Target, a bacterial HicA family toxin from a type II toxin-antitoxin system: MGRLKVFSGKEICQILQRHDFQEVRRKGSHVIMQKQIHGSTITVPVPDHREIKMGTLMSIIRQSGVQRSEFE

Starting binder, a nanobody: QVQLVESGGGLVRTGGSLRLSCAASGSLSSDVVSKWYRQAPGLQREWIATILPDGDAIYASSVEGRFTGSRENEETVYLYLNNLEPEDTAVYYCEVFDYGTDDQYWGQGTQVTVSS

A model of the two together, with the target as the first chain:
């Protein structure tokens, strides 16, 4: 398991976009990323910050289902 | 170990309203994302709302304009269900992602039944 890098919210959104997520809305300080799946939607709020805390990144990975390796 | 408990479900007539609650049994961090889902008999679980740490909410198109989410604090959120229709009949679940601790919790659900 490799070391996670430090990302901005914008960089995380770019990675999510490569995995079929789209920005659908901005709410306050969050960019709302969505992916359509069978019968439902995966919705991932990404803080629009210059540096995203590691715990927040790990939660986004869990919510999105994107491979951890995409963020190493 | 934190547990989530949904409440406020029940039987209502078409056009009626309910307030659902999702309450955590212990402390959460200041950076939590709460989500509401529902599951009707024979169907897949459907995302319906996400409530951000600051209390702003995002809704699925199926409920936008009729349902309103709000946050009382880190441990408690509500979902106000208005203008209910029989198609809204489902078990409603809450899910919490605690960004501060990298923990995820689910509730056991609360039944909403809308009669015609």

The target site spans strands carrying R25, K27, H30, I32, T43 and P45, and a helical stretch from G55 to Q63. Numbering runs sequentially along each chain, not by an antibody scheme. All structures and outcomes here are computed predictions, untested by experiment. Each round mutates the binder and compares it with the baseline, the best design so far.

## Round 1

Binder F97, in CDR3, packs against target R62 and Q63. What is the expected effect of F97Y on binding?

It is expected to weaken binding. No reliable pose emerges, but the added hydroxyl may be hard to accommodate against the helix.

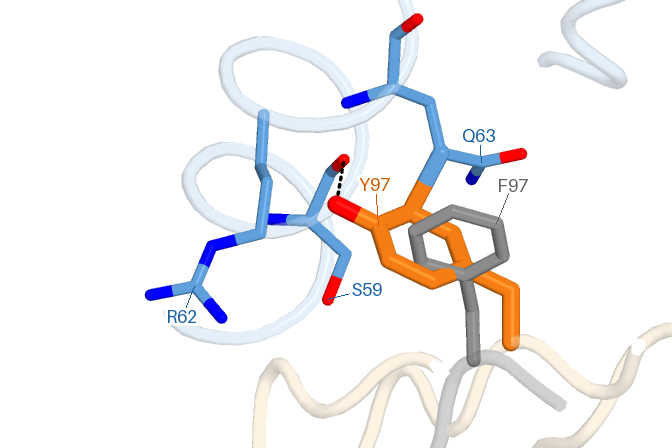
F97Y beside target S59, R62 and Q63, with the old side chain gray, the new one orange and target residues blue. Dashes in these pictures mark polar contacts in a single prediction; some don't hold up in repeat predictions, and the text doesn't count them.

## Round 2

Binder L52, in CDR2, rests on target K27, I32 and P45. True or false: the L52F variant and the baseline are predicted to bind about equally?

False; predicted binding is worse. The variant has no trustworthy placement, and a rigid ring may be too bulky here.

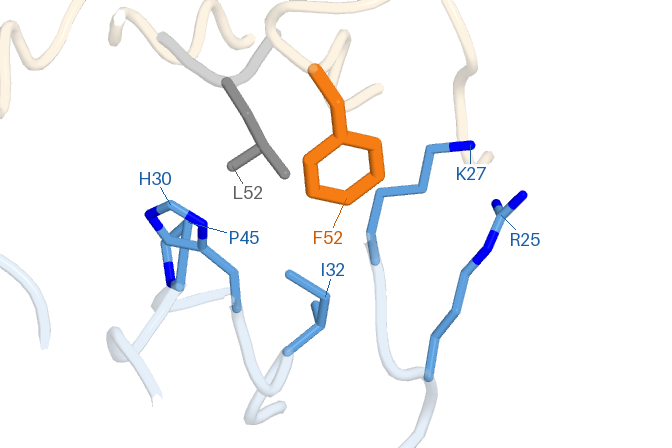
L52F near target K27, H30, I32 and P45.

## Round 3

Binder D56, in CDR2, touches target K27. Binder Y99, in CDR3, packs on target T56, S59 and Q63 and hydrogen-bonds to Q63 and the P45 backbone. Should D56K with Y99V bind worse than the baseline?

Yes, worse in the prediction, with an uncertain pose. Lysine could repel K27, and valine lacks tyrosine's reach, but their effects cannot be separated.

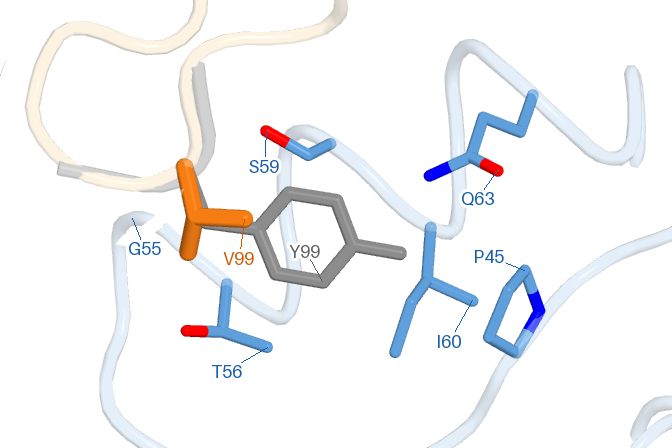
Y99V overlaid on the baseline pose, near target P45, T56, S59 and Q63.

## Round 4

D56H alone changes the binder aspartate lying against target K27. Is that bad news for binding?

Yes, predicted binding suffers. The pose is unresolved, though losing a negative charge beside lysine is a plausible cause.

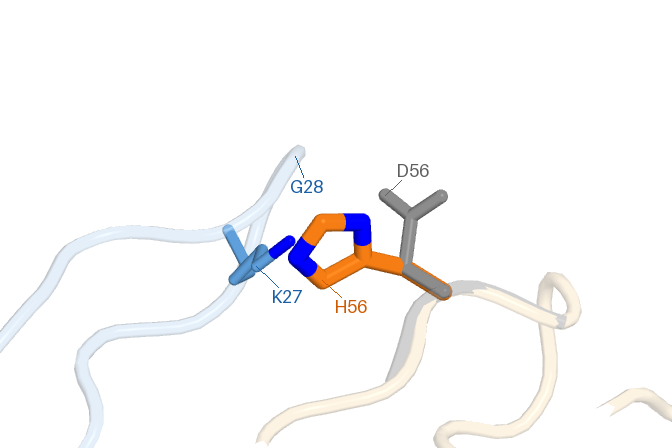
D56H overlaid on the baseline pose, beside target K27 and G28.

## Round 5

F97N with Y99T replaces both binder rings that meet target Q63 with small polar side chains. Is this predicted to improve on the baseline?

No, it is a step backward. No dependable pose results; the pair probably gives up too much packing against the helix.

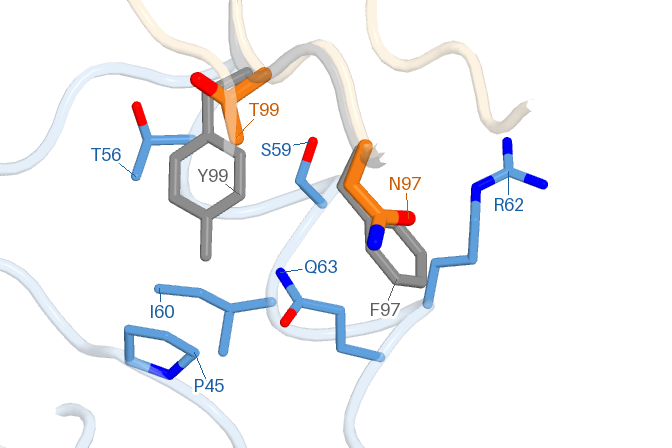
F97N and Y99T overlaid on the baseline pose, near target P45, S59, R62 and Q63.

## Round 6

F97K with Y99N changes the same rings, which together cover target T56, S59, R62 and Q63. What effect on binding is expected?

Weaker binding is expected, and the binder cannot be placed with confidence. A positive charge near R62 or the lost ring at 99 could be responsible.

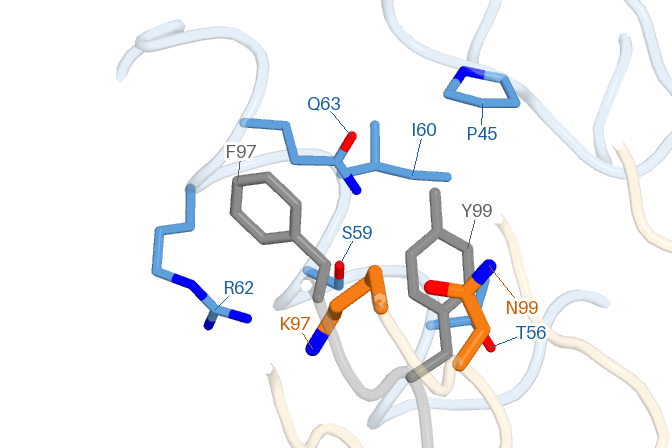
F97K and Y99N near target P45, S59, R62 and Q63.

## Round 7

Y99L puts leucine where the binder's tyrosine packs on the target helix and bonds to P45 and Q63. True or false: predicted binding stays about the same?

False; it falls. The pose is doubtful, but the result suggests that hydrophobicity alone cannot replace tyrosine's shape and hydrogen bonding.

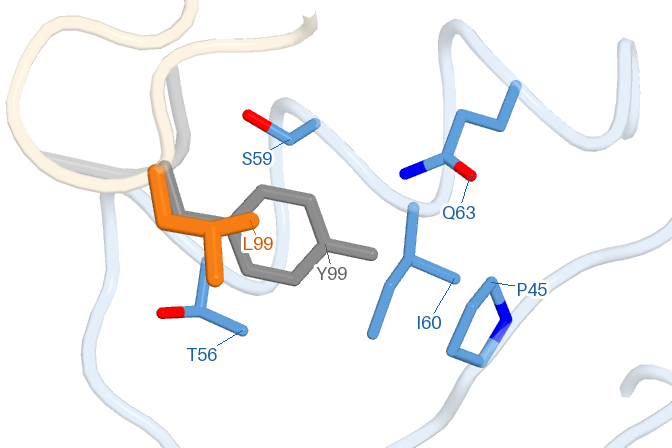
Y99L overlaid on the baseline pose, near target P45, T56, S59 and Q63.

## Round 8

Binder I58, in CDR2, lies on target K27 and I32. Should the I58F variant bind worse than the baseline?

Yes, it is predicted to bind worse. With no firm pose to inspect, crowding of the target strands by the ring is only a guess.

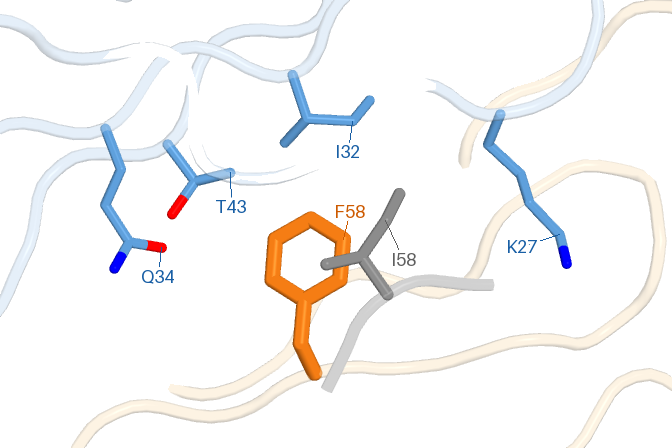
I58F near target K27, I32, Q34 and T43.

## Round 9

Y99T, now on its own, shortens the binder residue that bridges target P45 and the helix. Does binding take a hit?

Yes, modelled binding drops, and no convincing pose forms. Threonine keeps a hydroxyl but is probably too short to span that gap.

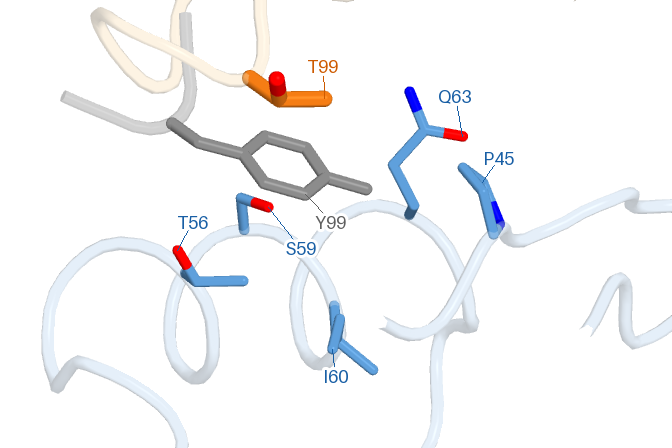
Y99T near target P45, T56, S59 and Q63.

## Round 10

Y99F removes the hydroxyl from the binder ring facing target P45 and Q63, while Q104N shortens a CDR3 residue that only grazes target R62. Is the pair a predicted improvement?

No, it is a setback, with no reliable pose. The hydroxyl may matter, but Q104N could also contribute. The starting design remains the baseline.

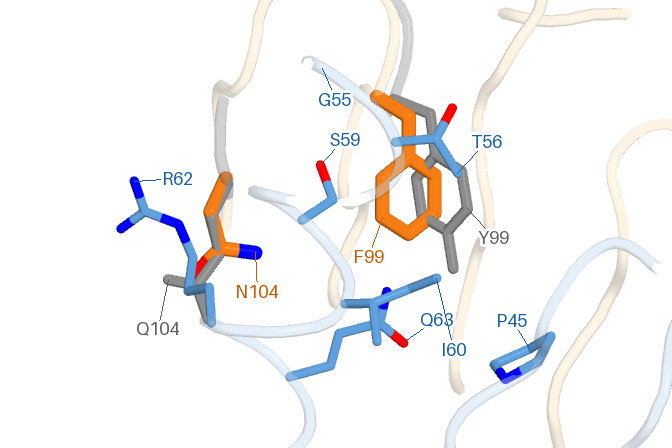
Y99F and Q104N overlaid on the baseline pose, near target P45, S59, R62 and Q63.

## Round 11

L52I swaps the binder leucine on target K27, I32 and P45 for its isomer. What is the expected effect on binding?

It is expected to enhance binding greatly. I52 keeps K27 and P45 and trades I32 for H30. Branching closer to the backbone seems to suit this surface better than leucine's shape or phenylalanine's bulk. L52I joins the baseline.

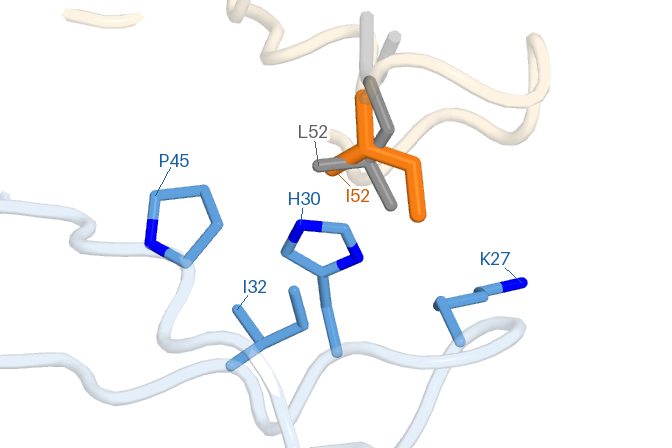
L52I among target K27, H30, I32 and P45.

## Round 12

Binder D102, in CDR3, now packs on target G55 and M58 and holds R62 through a salt bridge and a backbone hydrogen bond. True or false: D102Y leaves predicted binding about equal?

False; the variant is predicted to bind better. Y102 packs on M58, S59 and R62 and keeps the backbone bond, while binder F97 and Q104 gain packing on R62. That packing apparently outweighs the salt bridge, and D102Y is carried forward.

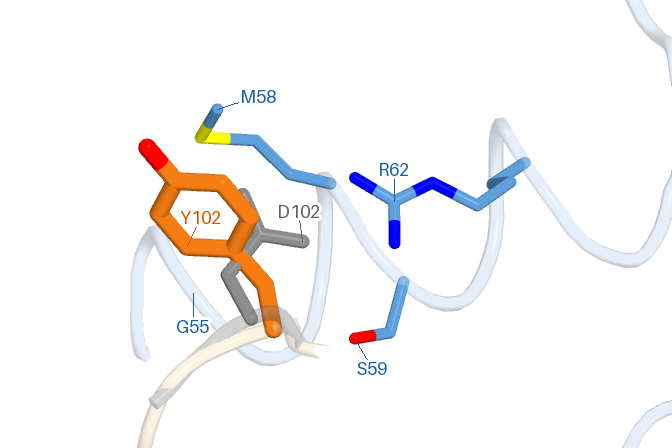
D102Y beside target G55, M58, S59 and R62.

## Round 13

I58F replaces a binder residue now resting on target I32, and Y102D restores aspartate where tyrosine covers target M58, S59 and R62. Should this variant bind worse than the baseline?

Yes, far worse in the prediction, with no credible pose. This fits rounds 8 and 12, which favor isoleucine at 58 and tyrosine over aspartate at 102.

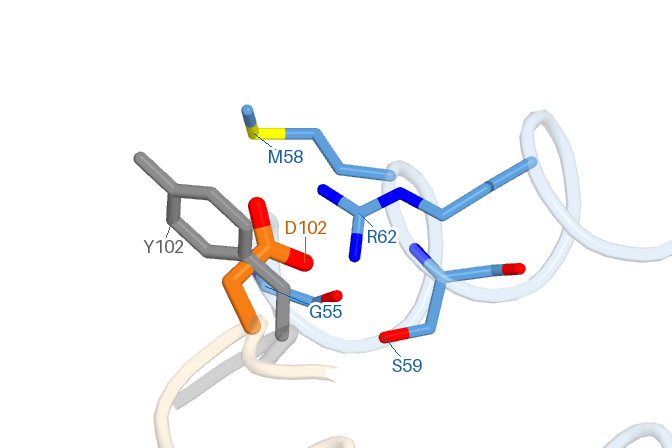
Y102D overlaid on the baseline pose, near target G55, M58, S59 and R62.

## Round 14

I52L returns leucine to the binder position touching target K27, H30 and P45, this time with Y102 present. Is that bad news for binding?

Yes, predicted binding suffers badly. L52 touches I32 and P45 but loses K27 and H30, and binder Y102 slips off target M58. The fit at 52 may therefore affect how the whole nanobody sits.

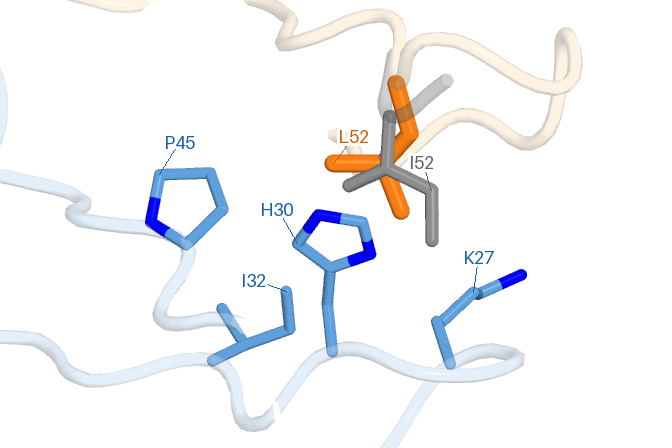
I52L among target K27, H30, I32 and P45.

## Round 15

Binder D31, in CDR1, just brushes target T56, and binder Q104 packs on target R62. Is D31W with Q104W predicted to be an improvement?

No, it is a large step backward. The pose is too uncertain to explain why, although either tryptophan may be too big for its place.

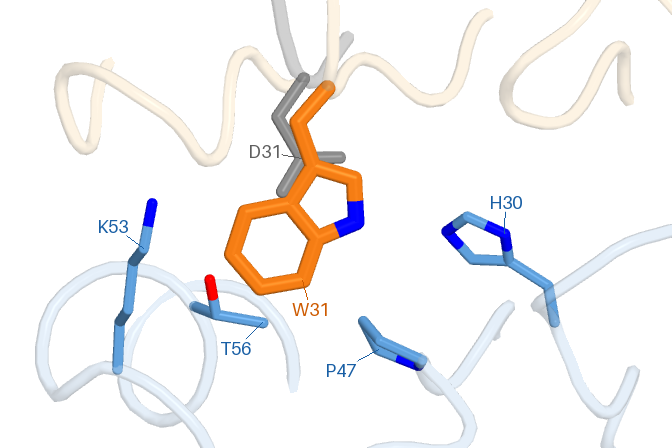
D31W overlaid on the baseline pose, near target H30, P47, K53 and T56.

## Round 16

Binder F97 packs on target R62 and Q63, and binder Y102 on M58, S59 and R62. What effect should F97I with Y102A have on binding?

Much stronger binding is expected. I97 packs on S59 and Q63, and A102 on G55 and M58, keeping the backbone bond to R62. Binder Y99 also reaches target I60. Smaller nonpolar side chains may let CDR3 settle closer to the helix, though neither mutation can be credited alone. Both enter the baseline.

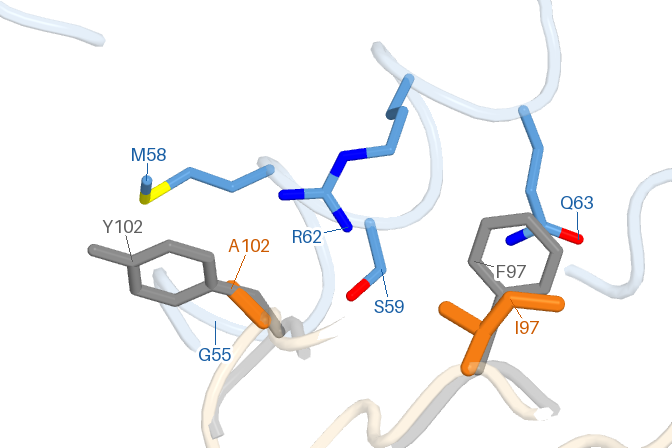
F97I and Y102A beside target G55, M58, S59, R62 and Q63.

## Round 17

Binder K35, in CDR1, hydrogen-bonds to target Q63 and the T43 backbone. True or false: the K35R variant and the baseline are predicted to bind about equally?

False; predicted binding is far worse. R35 keeps both bonds and adds packing on Q63, but three binder–target contacts disappear: the W47 bond to the S40 backbone, I97 on S59 and Y99 on I60. The larger arginine probably nudges the surfaces apart.

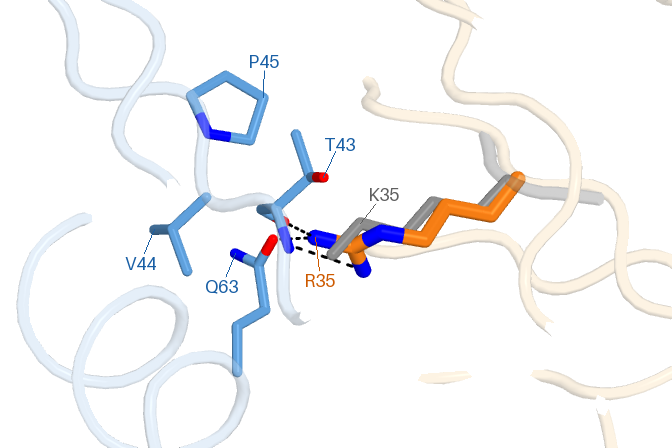
K35R near target T43, V44, P45 and Q63.

## What this target wants

The best design comes from round 16 and carries L52I, F97I and D102A. It has a confidently modelled interface and is predicted to bind far better than the start.

Its sequence: QVQLVESGGGLVRTGGSLRLSCAASGSLSSDVVSKWYRQAPGLQREWIATIIPDGDAIYASSVEGRFTGSRENEETVYLYLNNLEPEDTAVYYCEVIDYGTADQYWGQGTQVTVSS

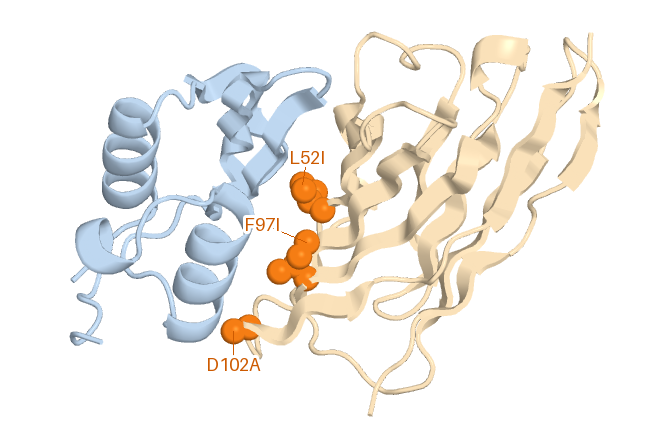
The final complex, with the target pale blue, the binder pale orange and side chains that differ from the start as orange spheres.

Along the target helix, the predictions favor tyrosine at binder position 99, where it packs on P47, T56, S59, I60 and Q63 and hydrogen-bonds to P45, T56 and Q63. Every variant replacing it fares worse. Beside it, they favor the compact nonpolar pair I97 and A102, with no need for a salt bridge to target R62.

On the target strands, they favor isoleucine at binder 52, against K27, H30 and P45, and at 58, against R25 and I32. Binder D56 suits target K27, and lysine at 35 links T43 to Q63. Binder V33, W47, P53 and the E64 salt bridge to target R25 also take part, but are never varied.

The predictions argue against extra bulk: phenylalanine at 52 or 58, tyrosine at 97, arginine at 35, and paired tryptophans at 31 and 104. Close fit appears to count for more than side-chain size.